Student: The target is a DUF4406 domain-containing protein from Methanobrevibacter sp.: MSKLKIMLSRPMKGKTKTEIDKDTNEMANLIFDYYGEATYDIMSSIVEDHTEKSELECFSESIFFMSQADMLAMGHGWENSRGCKLEHEIAKAYNVPIIYLDDIKKELCE

The starting nanobody, numbered sequentially, is: QVQLQESGGGLVQAGGSLRLSCAASGNIDRIPNMGWYRQAPGKEREFVAGILNGTVAFYADSVKGRFTISRDNAKNTVYLQMNSLKPEDTAVYYCAVVVRVRGKRRRGERYWGQGTQVTVSS

The two are predicted to dock like this:
């Protein structure tokens, strides 16, 4: 079964693996609560502390991920992250659809 | 509180075309997800096509390039244009929507149409 691929864009600098996993789960739950039953796949990238990769190598992998995605989902705090802002600009420039999870969360709140 | 009106099914020869419609009405605030599923005799219901936010379309591999989903936001209506139909496309087609109901729970609710028969003869 083909699935819609959604890439997550969220600040990860200074966060533990546990915090990133919690953020990932929260973002996925927002998407499922808003759009319903998943015929989509939440693409996740795992932050690997102590990786030998440069910041630019990590960013290039992010762009490769985005090239395979059908949508980019911006997580909380994305406006204050260099990487998220660049991903957002590239998505705009290359017509990758963007959703904003803070807006979705606001709509889901009572 | 939400009603789905499906139309457009029928009998068609292989290679032909059909256009399915599904209009959602009732106490609706938003419809984040609209789409189509199908069920052939003796098989499980399977995803065919979906459209998120009225703009992002996605398809099962078996129908890519032949089917096109679209949405008229003013009418809360989703369409499935089915071209180059094959006997294997014979099934009951179900409209499926995720609706946020005005003044009710925050989480969207999924609603199903009653289904419309599509029969493709060889």
């Amino acid at each position: 079964m083909s699935k819609l691929k959604i890439m997550l864009s969220r600040p990860m600098k200074g966060k533990t693996k546990t915090e990133i996993d919690k953020d990932t789960n929260e973002m996925a739950n927002l998407i499922f609560d808003y759009y319903g039953e998943a015929t989509y796949d939440i693409m996740s990238s795992i932050v690997e502390d102590h990786t030998e990769k440069s910041e630019l190598e990590c960013f290039s992998e992010s762009i490769f991920f985005m090239s395979q995605a059908d949508m980019l989902a911006m997580g909380h705090g994305w406006e204050n992250s260099r990487g998220c802002k660049l991903e957002h600009e590239i998505a705009k420039a290359y017509n990758v659809p963007i959703i904003y999870l803070d807006d979705i969360k606001k709509e889901l709140c009572e | 509180q939400v009603q789905l009106q499906e139309s457009g099914g029928g009998l068609v020869q292989a290679g032909g075309s059909l256009r399915l419609s599904c209009a959602a009405s009732g106490n609706i605030d938003r419809i984040p997800n609209m789409g189509w599923y199908r069920q052939a005799p003796g098989k499980e219901r399977e995803f065919v096509a979906g459209i998120l936010n009225g703009t992002v379309a996605f398809y099962a591999d078996s129908v890519k390039g032949r089917f096109t989903i679209s949405r008229d936001n003013a009418k809360n209506t989703v369409y499935l244009q089915m071209n180059s139909l094959k006997p294997e496309d014979t099934a009951v087609y179900y409209c499926a929507v995720v609706v946020r109901v005005r003044g009710k729970r925050r989480r969207g609710e999924r609603y199903w149409g009653q289904g419309t028969q599509v029969t493709v003869s060889s």

Tutor: Every structure and outcome here is computed rather than measured, with each change judged by a score for the predicted interface.

Student: What does R110K do in the binder's CDR3?

Tutor: It leaves the score about level, so the starting design remains the running best. Arg110 only grazes the target's Tyr35, Gly36 and Glu37, and lysine finds no lasting contact.

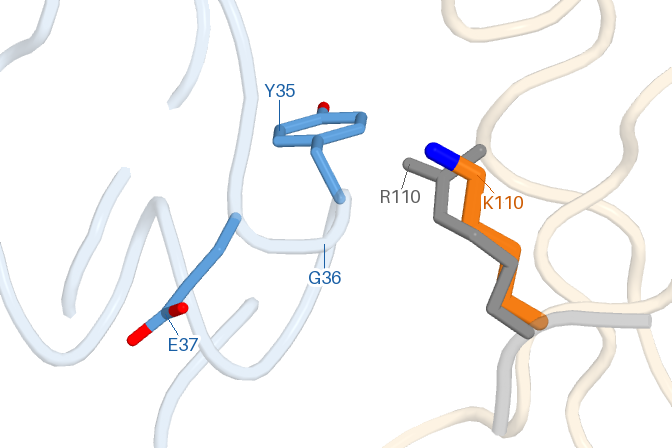
R110K near target Tyr35, Gly36 and Glu37, with the old side chain gray, the new one orange and target residues blue. Each close-up shows one of several predicted models, with close polar atoms joined by dashes; some don't hold up in repeat predictions, and the text doesn't count them.

Student: And R110L, which removes the charge?

Tutor: That is also about equal, and is not kept. Leucine has no stable partner either, suggesting that this design depends little on a charge there.

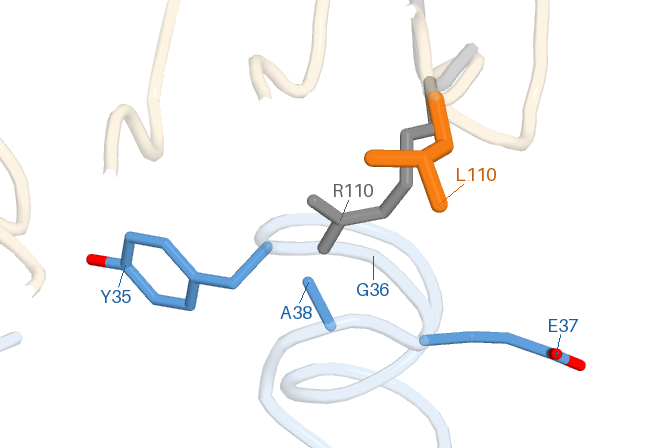
R110L beside target Tyr35 through Ala38.

Student: What about L52M+Y59T+R110K?

Tutor: It is far inferior by the score, with no reliable placement on the target. In CDR2, Leu52 normally rests against target Leu4, Tyr35 and Met71, while Tyr59 just brushes target Ser2. Since R110K alone is neutral, disturbing Leu52's hydrophobic fit is a plausible cause, though unproven.

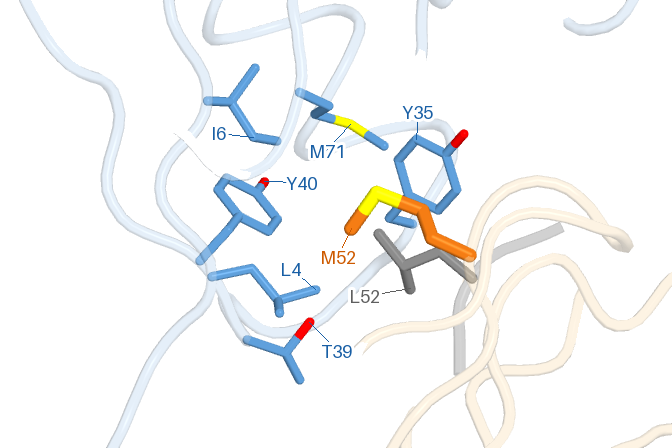
L52M among target Leu4, Tyr35 and Met71.

Student: How does N53D+V98R+R100K fare?

Tutor: This trial is far inferior too, and yields no dependable complex. In the running best, Asn53 hydrogen-bonds to target Tyr35, and Val98 lies against target Tyr35 and Gly36. Binder Arg100 contacts the target's Tyr34 and Leu108 and bonds to its Glu107 backbone. Arginine may crowd valine's space, or lysine may miss Arg100's contacts, but the effects cannot be separated.

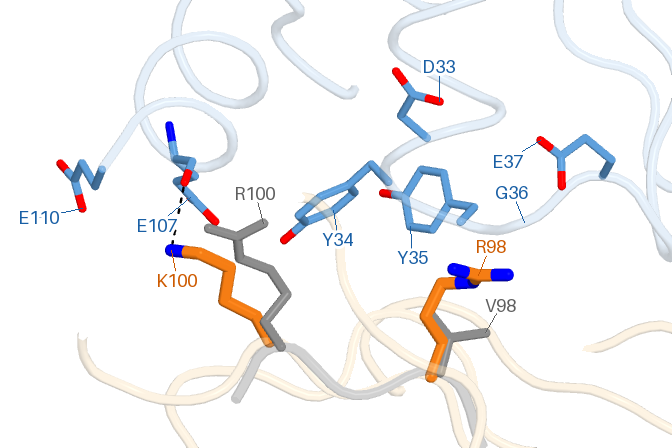
V98R+R100K near target Tyr34, Tyr35, Gly36 and Glu107.

Student: What happens with R106K?

Tutor: The score hardly moves, and arginine stays. This CDR3 residue only skims target Leu108, so little seems to be lost when lysine makes no steady contact.

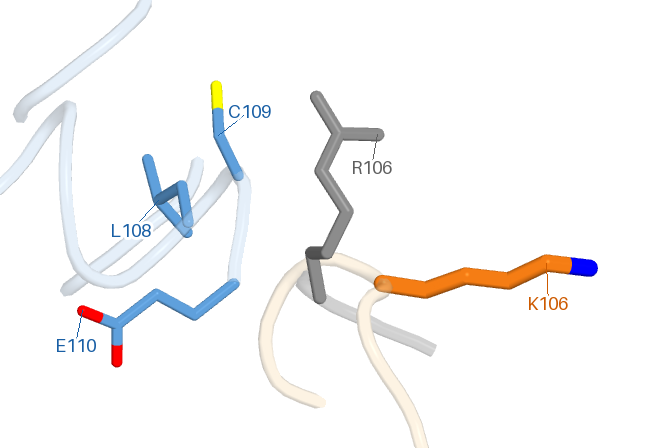
R106K near target Leu108, Cys109 and Glu110.

Student: And D29F+G54V?

Tutor: The pair is superior by the score and becomes the running best. Neither original residue holds a contact, whereas Phe29 in CDR1 lies against target Glu107 and Val54 in CDR2 meets Ile99 on a target strand. The added nonpolar surface may outweigh binder Asn53's lost hydrogen bond and packing with target Tyr35, although neither replacement can take sole credit.

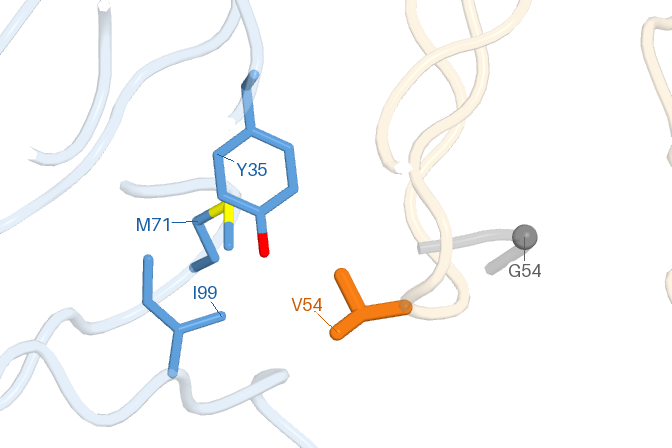
G54V near target Tyr35, Met71 and Ile99, with the old binder overlaid on the new pose.

Student: What does P32M+N53F give?

Tutor: A far inferior design, which cannot be placed with confidence. Pro32 in CDR1 normally sits against the target's helical Tyr34 and Tyr35, which binder Asn53 now touches only lightly. Two larger side chains may not fit beside those rings, and losing proline may loosen the loop.

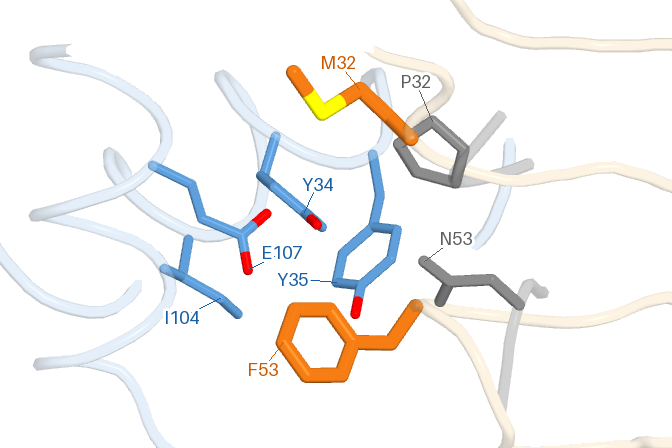
P32M+N53F beside target Tyr34 and Tyr35.

Student: How about F58L in CDR2?

Tutor: By the score it is inferior, so Phe58 stays. Phenylalanine contacts target Leu4; leucine keeps that contact and adds target Ser2, while binder Asn53 regains its hydrogen bond. These contacts do not explain the decline.

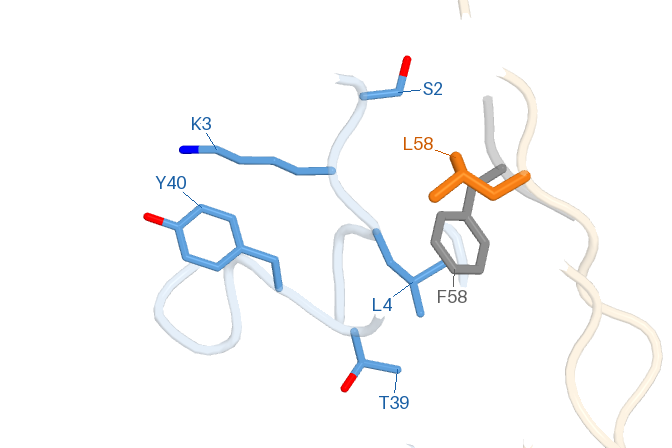
F58L near target Ser2, Lys3 and Leu4.

Student: And L52M+Y59H+R107W?

Tutor: It scores as far inferior, with no trustworthy binding arrangement. The replacements alter Leu52's hydrophobic contact and the peripheral Tyr59, and remove the charge behind Arg107's salt bridge to target Asp33. L52M is again suspect, but again comes with other changes.

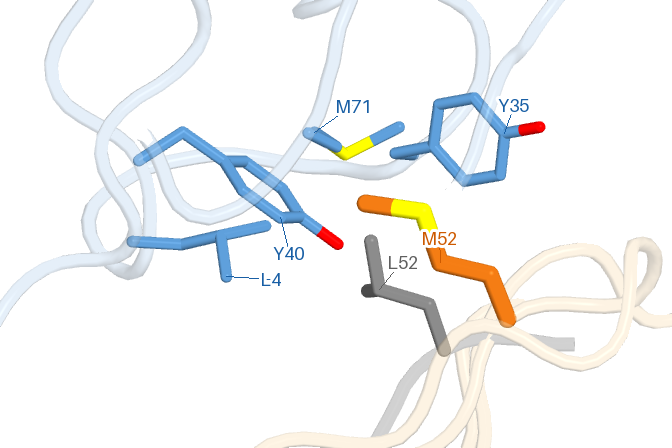
L52M among target Leu4, Tyr35, Tyr40 and Met71.

Student: What does adding a hydroxyl with F58Y do?

Tutor: The result is essentially a tie, and is not carried forward. Tyrosine preserves the contact with target Leu4 and also reaches target Thr39, so the two rings appear interchangeable here.

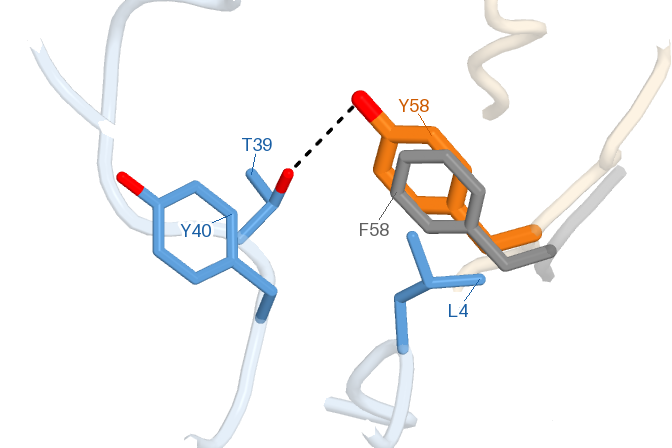
F58Y near target Leu4, Thr39 and Tyr40.

Student: And F58Y+G108E?

Tutor: Again the score is about level, leaving the running best unchanged. Tyr58 stays on target Leu4. In CDR3, Glu108 keeps glycine's backbone-to-backbone hydrogen bond with target Asp33 and adds contact with target Gly36. That gain may be offset as binder Arg100 and Arg107 lose their salt bridges.

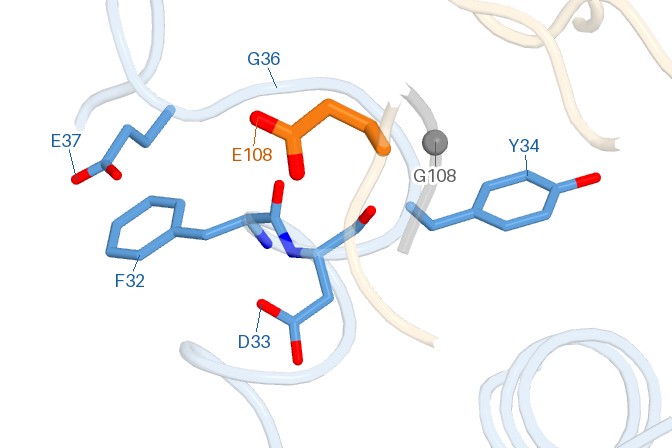
G108E near target Asp33, Gly36 and Glu37.

Student: What comes of L52P+N53G+T55F?

Tutor: It is far inferior by the score, and no convincing complex emerges. Of these CDR2 residues, only Leu52 has substantial contacts in the running best. Proline would shorten its reach toward target Leu4, Tyr35 and Met71 and, next to a new glycine, might reshape the loop.

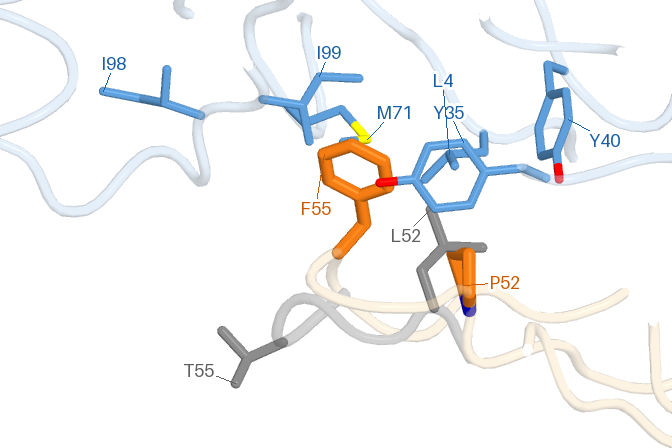
L52P+T55F near target Leu4, Tyr35, Met71 and Ile99, with the variant overlaid on the earlier pose.

Student: How does G50F+N53D+R107K compare?

Tutor: It is superior, and all three replacements join the running best. Where Gly50 has no stable contact, Phe50 reaches from CDR2 to the target's strand residues Leu4 and Tyr40. Binder Asp53 hydrogen-bonds to target Tyr35, and Lys107 stays against target Asp33, here without a salt bridge. Binder Phe29 loses contact with target Glu107, as does Leu52 with target Leu4. Filling empty space with a ring is an attractive explanation, but no trial isolates it.

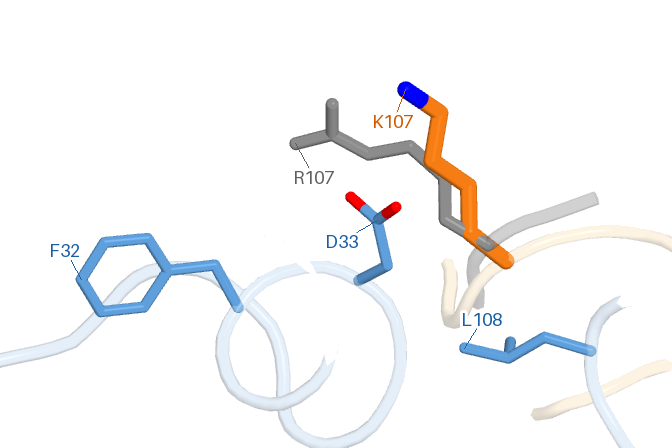
R107K near target Phe32, Asp33 and Leu108.

Student: What about P32F+R105L+R110N?

Tutor: The score marks it as far inferior, and its placement is uncertain. It replaces the compact proline against target Tyr34 and Tyr35. It also removes two CDR3 arginines that now hydrogen-bond to the target's backbone, Arg105 at Cys109 and Glu110, and Arg110 at Glu37. Any of these losses could matter.

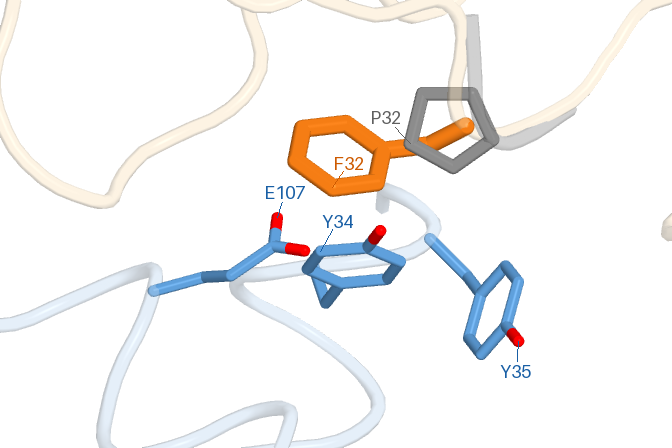
P32F near target Tyr34, Tyr35 and Glu107, with the variant overlaid on the earlier pose.

Student: And V56E alone?

Tutor: That single replacement is far inferior. Val56 in CDR2 rests on target Pro97, which glutamate scarcely reaches. Binder Leu52 also loses target Met71, and binder Asn33 its hydrogen bond to target Tyr40. A negative charge probably suits this largely nonpolar spot poorly, especially with target Asp70 nearby.

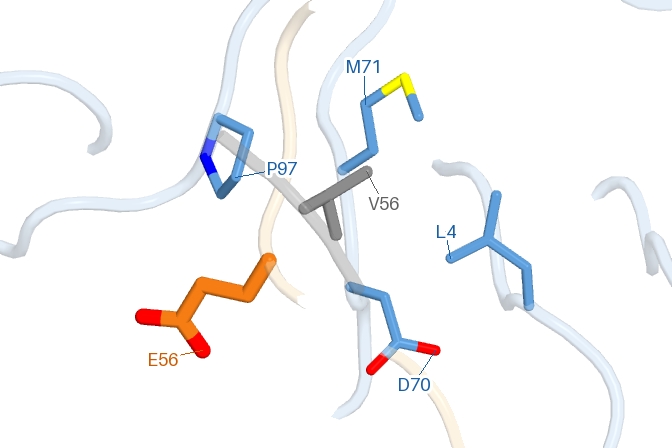
V56E among target Leu4, Asp70, Met71 and Pro97.

Student: What does V56H+R110Y do?

Tutor: It too is far inferior by the score. His56 still contacts target Pro97, while Tyr110 trades the hydrogen bond to target Glu37's backbone for packing against target Gly36 and Ala38. The contacts do not clearly explain so large a drop, though it fits a preference for a small nonpolar residue at binder position 56.

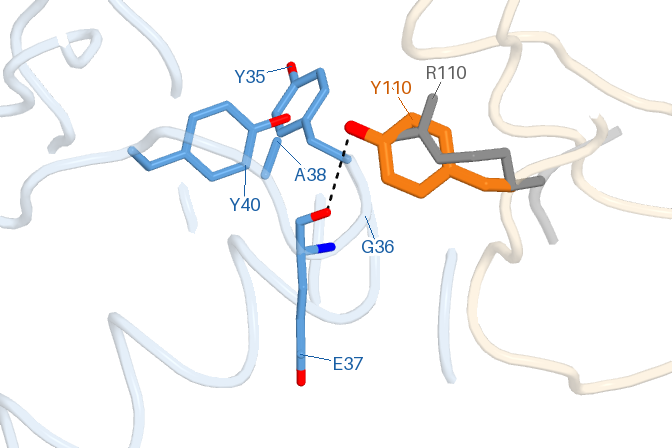
R110Y near target Gly36, Glu37 and Ala38.

Student: How does F58L fare on the present running best?

Tutor: Here it is superior by the score, and it is kept. Leucine touches target Ser2, Lys3 and Leu4, just as phenylalanine does. Around it, binder Phe50 gains target Ala38, and Val56 shifts from target Pro97 to Leu4 and Asp70. The same replacement is inferior in the earlier design with Gly50, so perhaps a smaller side chain helps only once Phe50 shares this surface.

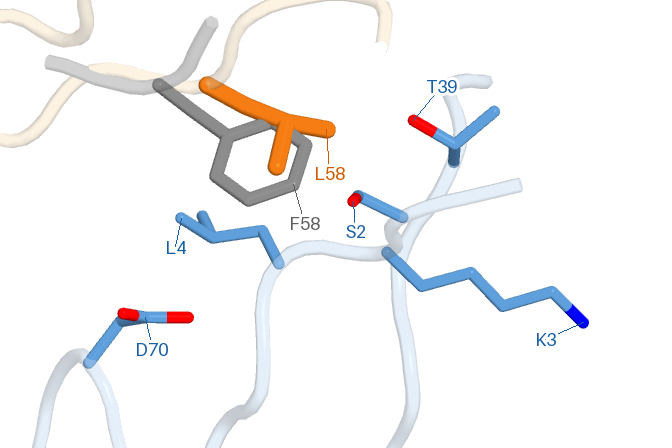
F58L near target Ser2, Lys3, Leu4 and Asp70.

Student: And L58T+Y59V+R106P?

Tutor: That combination is inferior and is dropped. Thr58 only grazes target Ser2 and Leu4, although Val59 forms a backbone hydrogen bond with that serine. Pro106, like arginine, hardly meets target Leu108, and neighbouring Lys107 loses the salt bridge it has with target Asp33 in the running best. Thinner packing at position 58 or the lost bridge may be responsible.

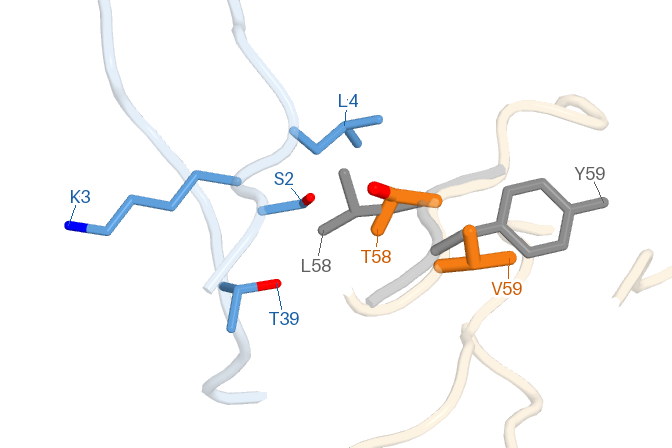
L58T+Y59V near target Ser2, Lys3 and Leu4.

Student: Which design is best overall?

Tutor: The one carrying D29F+G50F+N53D+G54V+F58L+R107K, which is far superior to the start by the score and has a confidently predicted interface: QVQLQESGGGLVQAGGSLRLSCAASGNIFRIPNMGWYRQAPGKEREFVAFILDVTVALYADSVKGRFTISRDNAKNTVYLQMNSLKPEDTAVYYCAVVVRVRGKRRKGERYWGQGTQVTVSS

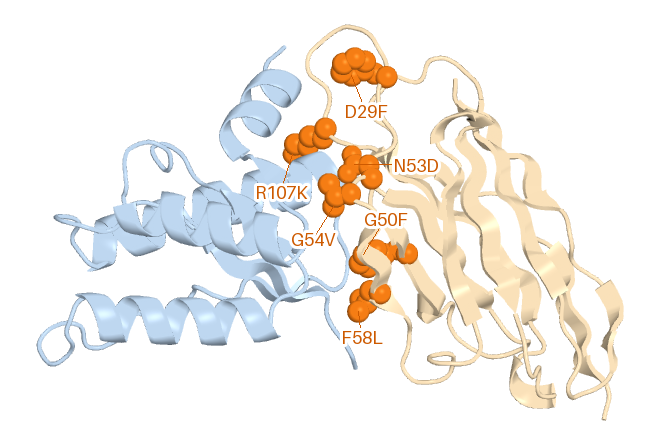
The final complex, with the target pale blue, the binder pale orange and the side chains that differ from the start as orange spheres.

Student: So what does this target want from a binder?

Tutor: The predictions favor a hydrophobic CDR2 face over the target's strands and adjoining loops. Binder Phe50, Leu52, Val56 and Leu58 gather around target Leu4, while Val54 covers target Pro97 and Ile99. Target Tyr35 is a second hub, with packing from binder Pro32, Leu52 and Val98 and hydrogen bonds from binder Asn33 and Asp53. Positive side chains suit the acidic helical residues: binder Arg30 and Arg100 pair with target Glu107, and Lys107 with target Asp33.

The predictions most clearly disfavor glutamate at binder position 56. They also caution against enlarging Pro32, replacing Leu52 or changing Val98 and Arg100 together, though that evidence comes only from combined replacements. At position 58 they favor a sizeable hydrophobic side chain matched to its neighbours: an aromatic ring in the design with Gly50, and leucine in the one with Phe50.